# Substitutions in a minibinder against a Flavobacterium DKNYY family protein

The target is a DKNYY family protein from an unclassified Flavobacterium.

Target sequence: MKYITILVFLFGLNMFAQDSIVMKQSKSVMFSNWYVFYADSTFKHYFQTDDGQMWFGVGNYEDKGRKRILKFKDPDLNFKWIVKAHYESNFERILTRKKSRFKSKDYYHTSRRKFVYFEPVKKQ

Starting binder sequence: MSEEETKTYKLFVRFEFMGRPAYMELEVEPPSDVELTDEDLYEIAEKVFKQFGLPFDPSKVTIEKTLQ

All structures and binding effects described here are computed predictions, not laboratory measurements.

## F15W and E25R

Substituting F15W and E25R in the binder leaves predicted affinity essentially unchanged. Tryptophan, in the first strand, rests on target M54 and F56 as phenylalanine does. Position 25, in the second strand, only grazes the target with either charge, which may explain its tolerance. The starting design remains the current lead.

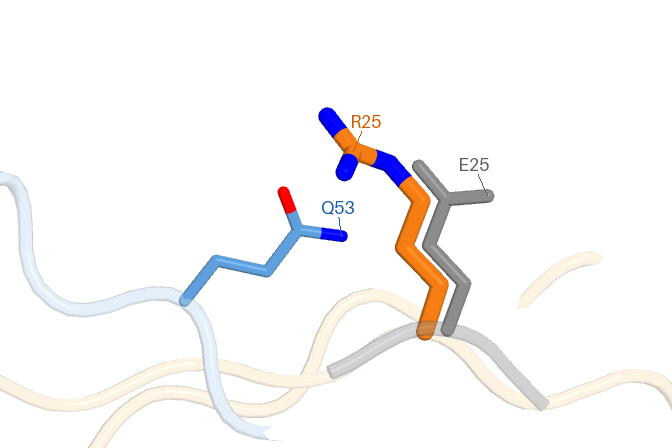
E25R beside target Q53, with the old side chain gray, the new one orange and the target residue blue. The close-ups each come from a single predicted structure, whose polar contacts are dashed; only those that persist from model to model count as bonds in the text.

## R20V and A22K

R20V with A22K is predicted to bind about as well as the current lead. Valine gives up a marginal contact with target Q48, while lysine, further along the second strand, hydrogen-bonds to that residue and preserves alanine's contact with target M54. Binder F17 loses its own contact there, so the changes may offset each other.

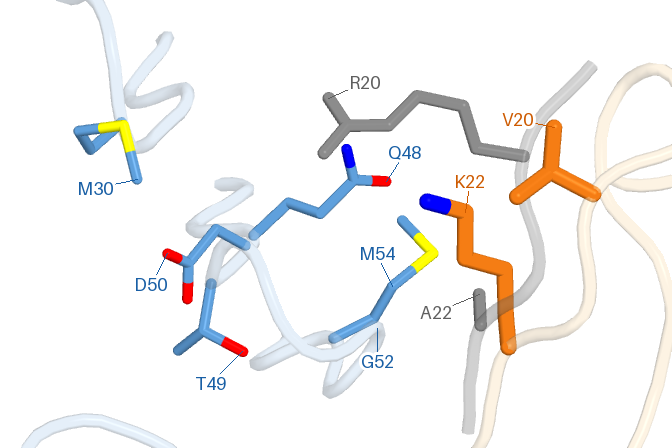
A22K and R20V near target Q48, G52 and M54.

## A22W and F52W

Predicted affinity falls with A22W and F52W. Binder W22 adds contact with target Q48, but W52, in the helix, loses phenylalanine's contacts with target G57 and Y87 and the backbone hydrogen bond to target Y46. Binder Y23 also loses its backbone pairing with target G52, suggesting that the added bulk disturbs the fit.

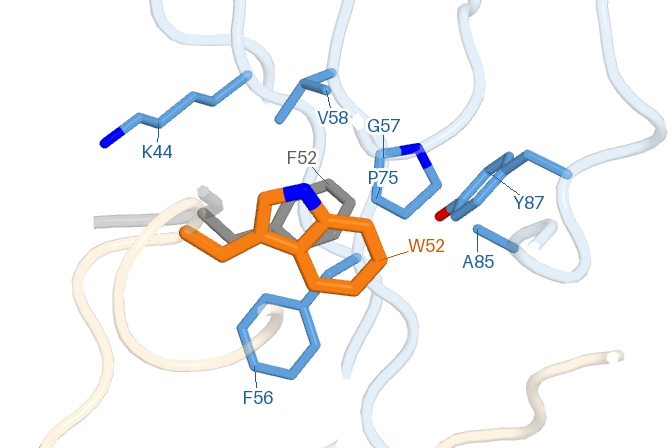
F52W among target F56, G57, V58, A85 and Y87.

## A22G and Y23V

The variant carrying A22G and Y23V has lower predicted affinity. Glycine lacks the methyl group that meets target M54. Valine maintains the backbone pairing with target G52 and M54 but cannot reproduce tyrosine's hydrogen bond to target D51. Either loss could contribute.

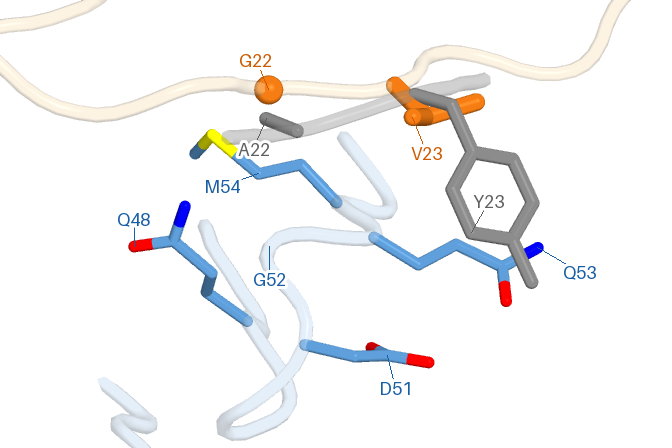
Y23V and A22G opposite target D51, G52, Q53 and M54.

## A22H and D40V

Together, A22H and D40V bring a large predicted loss. The binder cannot be placed reliably, so its new contacts are unknown. In the current lead, A22 touches target M54, while D40 in the helix lies against target W81 and forms a salt bridge with target K80, which valine cannot supply.

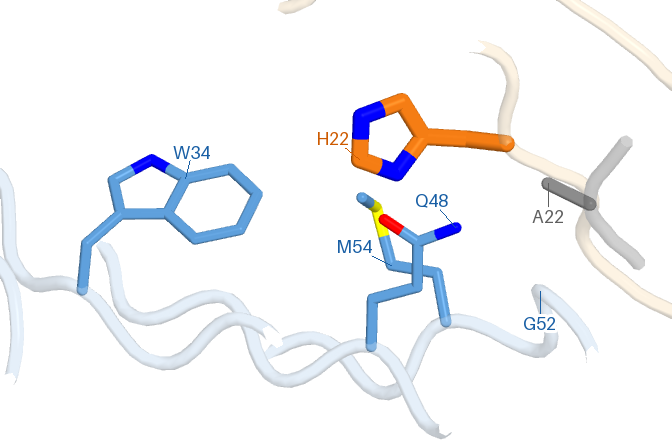
A22H with target W34, Q48, G52 and M54.

## F17Y and Y23Q

Predicted affinity holds steady with F17Y and Y23Q. Binder Y17 keeps the contact with target M54 and also reaches target W34. Glutamine retains the backbone pairing and hydrogen-bonds to target Q53 instead of D51, so one polar contact may stand in for another.

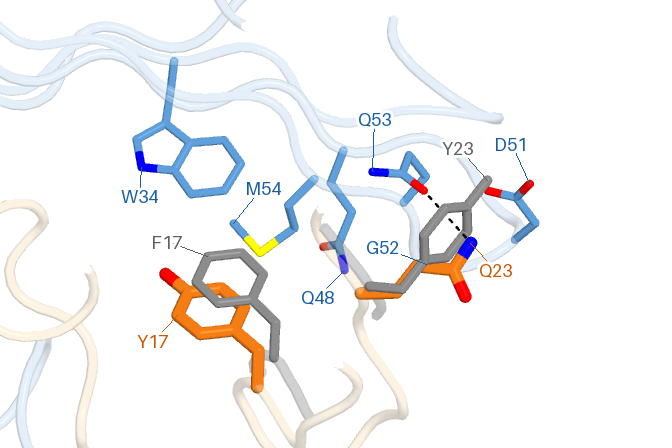
Y23Q and F17Y with target W34, D51, Q53 and M54.

## M18L and P30V

M18L with P30V is predicted to strengthen binding, and this variant becomes the current lead. In the loop between the strands, methionine meets only target W34, whereas leucine also reaches target G12, M15 and F16. Valine, like proline, sits against target W81 but generally suits a strand better. Binder I44 and F52 gain contacts with target W81 and A85, respectively. Neither substitution can be credited alone.

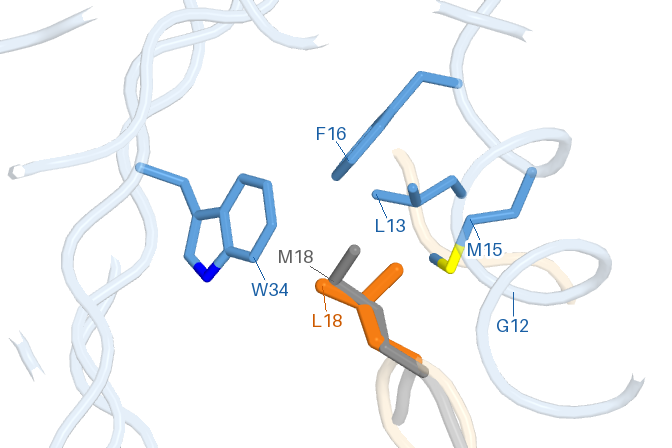
M18L near target G12, M15, F16 and W34, with the old binder overlaid on the new pose.

## P31R and K47M

Adding P31R and K47M makes no appreciable difference to predicted affinity. Arginine abandons proline's contact with target W81, which therefore seems dispensable. Methionine lies against target F79 as lysine does, plausibly because both offer the ring a long nonpolar stretch.

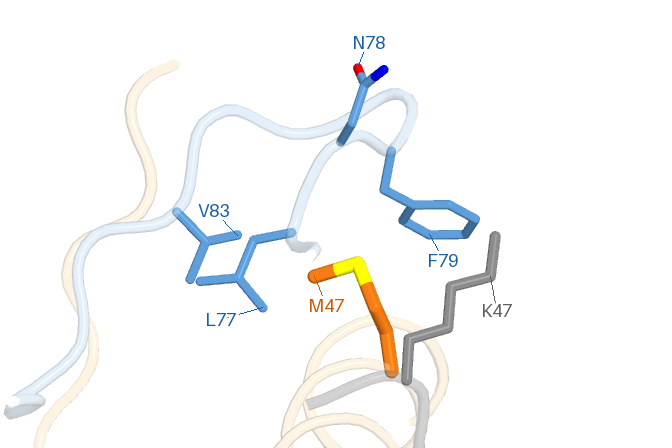
K47M beside target L77, N78, F79 and V83.

## R20L and L54Y

R20L and L54Y are jointly predicted to impair binding. Binder L54, in the loop after the helix, nestles against target Y46 and F56, whereas tyrosine finds no stable contact. Position 20 loses only glancing contacts and has already tolerated valine, so a poorly fitting tyrosine is the likelier cause.

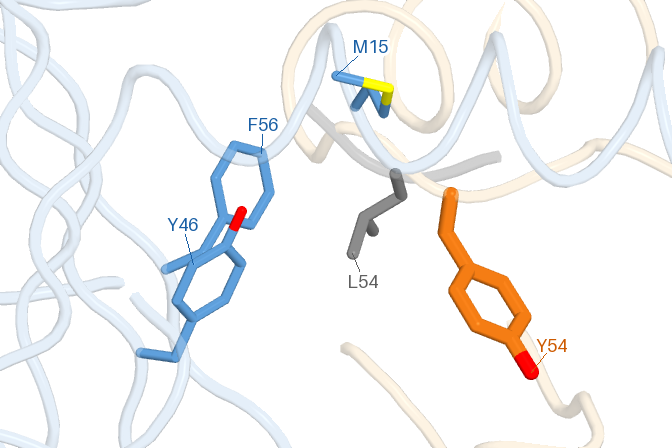
L54Y near target M15, Y46 and F56.

## E27L and G53A

With E27L and G53A, predicted affinity falls sharply. Leucine preserves the backbone pairing with target K84, and alanine, like glycine, only brushes target Y46. Elsewhere, binder F17 loses target Y46, and binder L18 loses target G12 and M15. The local contacts explain little, although the turn after the helix may need glycine's conformational freedom.

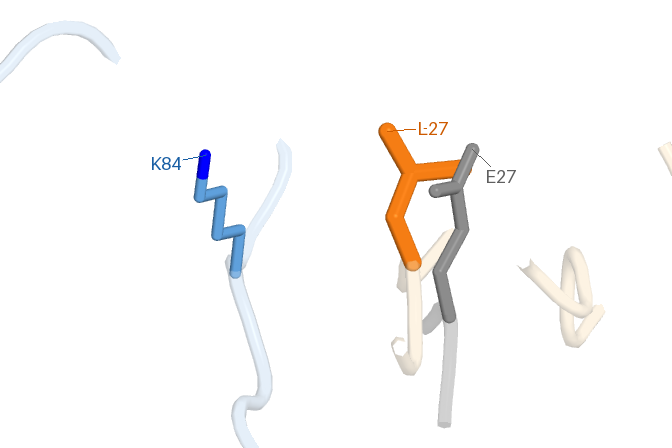
E27L opposite target K84.

## L18F and Y23P

Combining L18F with Y23P is predicted to weaken binding greatly, and no trustworthy arrangement of the complex emerges. Proline lacks an amide hydrogen and probably disrupts the backbone pairing of binder Y23 with target G52 and M54. Whether phenylalanine could occupy leucine's place by target F16 and W34 is unresolved.

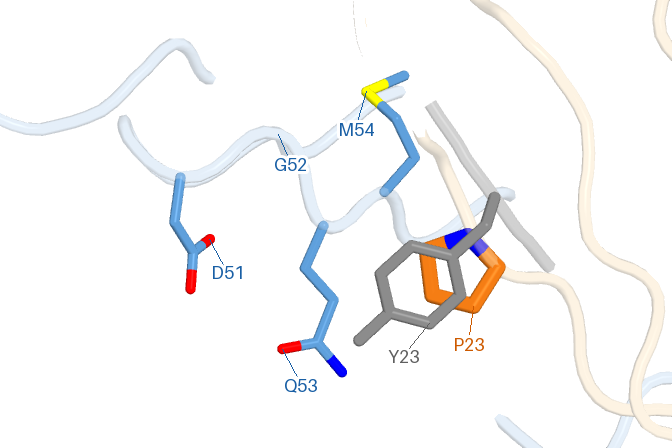
Y23P with target D51, G52, Q53 and M54.

## E27A and Q51E

E27A and Q51E yield a predicted gain, and both join the current lead. Alanine keeps the backbone pairing with target K84, which needs no long side chain. In the helix, glutamate retains glutamine's contacts with target D76 and L77, adds target P75 and hydrogen-bonds through its backbone to target K44. A better-seated helix is a plausible reason, though the substitutions are not tested separately.

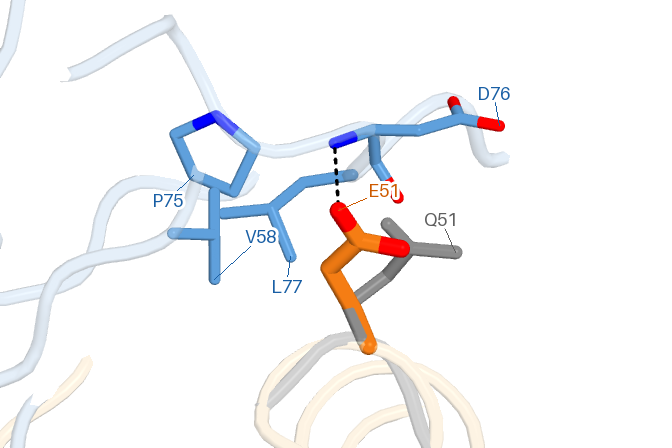
Q51E beside target V58, P75, D76 and L77.

## P21Q and V48L

Predicted affinity is much lower with P21Q and V48L. Glutamine loses the backbone hydrogen bond that proline makes to target Q48, while leucine presses more closely on target L77 than valine does. Proline may shape the start of the second strand, or the larger leucine may displace the helix.

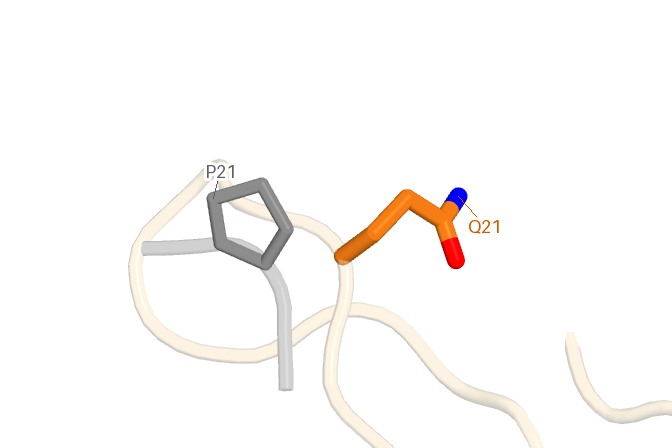
P21Q, with no target residue near enough to be drawn.

## L36H and F52L

A large predicted loss follows L36H and F52L. Histidine gives up leucine's hydrophobic contact with target W81. Binder L52 still touches target F56 but, unlike phenylalanine, misses target V58, P75, A85 and Y87. Poorer nonpolar packing at either site could be responsible.

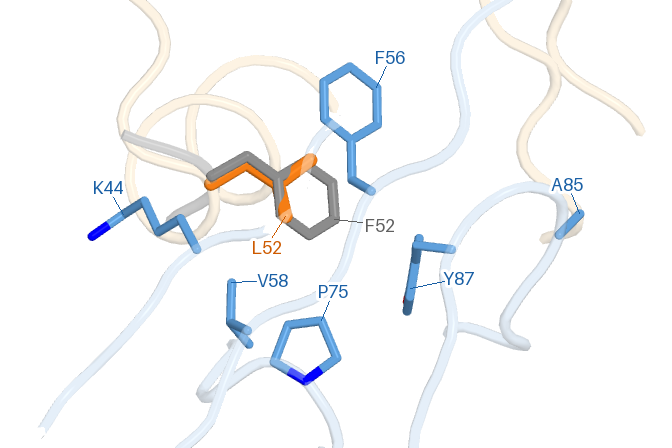
F52L among target F56, V58, P75, A85 and Y87.

## L18A and R20L

The variant with L18A and R20L roughly matches the current lead in predicted affinity and is not retained. Alanine keeps target W34 but loses target M15 and F16, and leucine drops arginine's hydrogen bond to target Q48. These contacts appear dispensable, which cautions against attributing the earlier gain to the wider reach of binder L18.

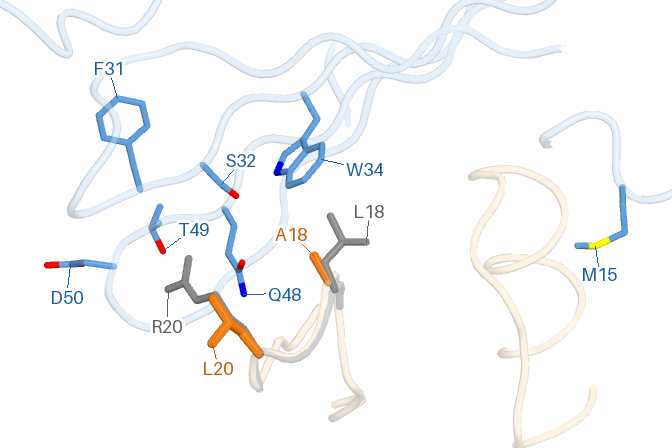
L18A and R20L near target M15, W34 and Q48.

## Y23A and F52M

Y23A with F52M is predicted to impair binding severely. Alanine keeps the backbone pairing but loses tyrosine's contacts with target D51 and Q53. The binder shifts, leaving methionine against target M54 and F56, without phenylalanine's contacts to target V58, P75, A85 and Y87. A flexible chain seems a poor replacement for the ring, although both substitutions may contribute.

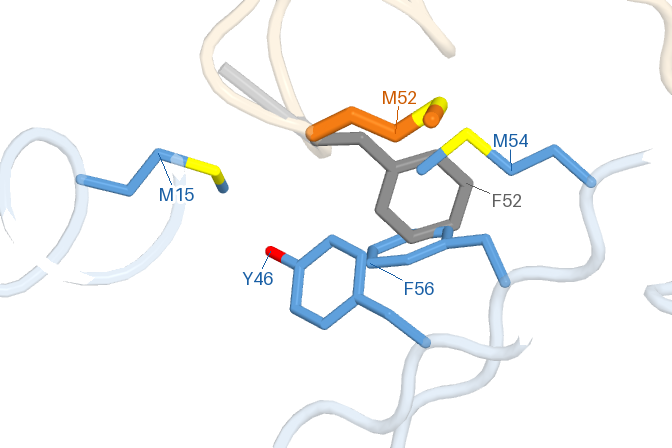
F52M near target Y46, M54 and F56, with the old binder overlaid on the new pose.

## V28S and E29F

V28S and E29F lower predicted affinity. Small, polar serine only skims target W81 and V83, where valine fits closely. Phenylalanine preserves the backbone pairing with target I82 and adds contact with target K84, apparently without making up for the lost packing.

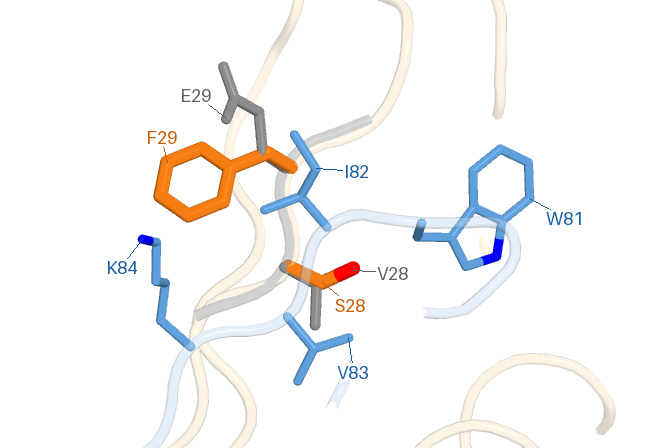
E29F and V28S along target W81, I82, V83 and K84.

## F15I and E43R

Predicted affinity falls steeply with F15I and E43R. Isoleucine fails to reach target M54 as phenylalanine does. Arginine stays against target F79 but replaces glutamate's salt bridge to target K80 with a like charge. Lost packing and repulsion may both matter.

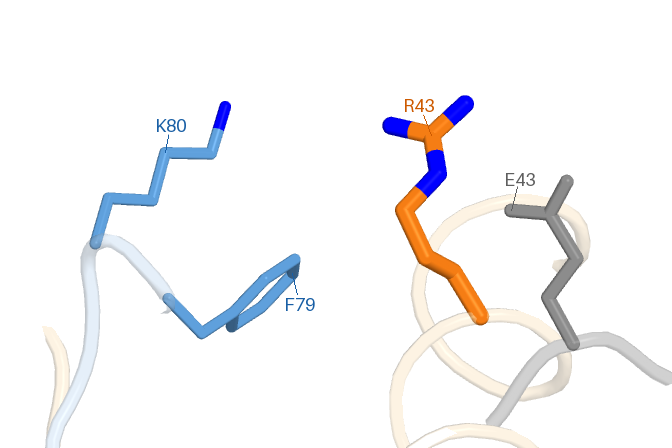
E43R beside target F79 and K80.

## The design with M18L, E27A, P30V and Q51E

The best design overall carries M18L, E27A, P30V and Q51E. Its predicted affinity is much higher than that of the starting binder, and its interface is modelled with confidence.

Final binder sequence: MSEEETKTYKLFVRFEFLGRPAYMELAVEVPSDVELTDEDLYEIAEKVFKEFGLPFDPSKVTIEKTLQ

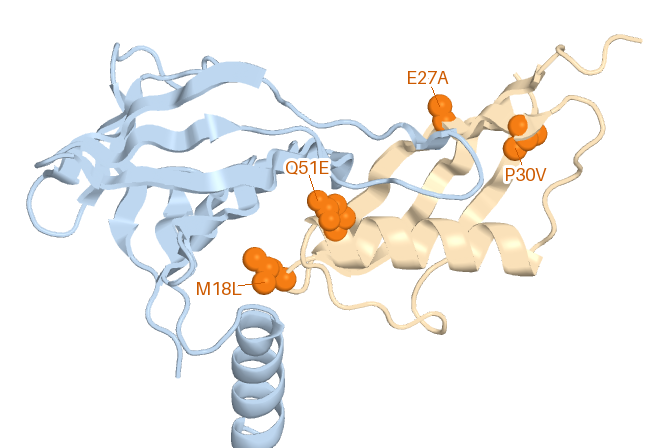
The final complex, with the target pale blue, the binder pale orange and the substituted side chains as orange spheres.

Because substitutions come in pairs, preferences at single positions are inferences. The predictions favor a binder whose second strand pairs its backbone with target G52 and M54 through position 23, and with target K84 and I82 through positions 27 and 29. Position 23 appears to prefer a hydrogen-bonding side chain such as tyrosine or glutamine, while alanine suffices at 27.

Around this strand, they favor an aromatic residue at binder position 15 against target M54, and nonpolar residues at 28, 30, 36 and 44 around target W81. In the binder's helix, acidic residues at 40 and 43 complement target K80, glutamate suits 51, and phenylalanine at 52 best fits the site lined by target F56, V58, P75, A85 and Y87. Glycine at 53 and leucine at 54 are favored in the following loop, whereas positions 20, 25, 31 and 47 appear more permissive.

The predictions argue against introducing proline at binder position 23, replacing F52, removing the negative charges facing target K80 or putting polar residues at 28 and 36. Enlarging binder V48, G53 or L54 and replacing P21 also accompany predicted losses, as do glycine, histidine and tryptophan at position 22.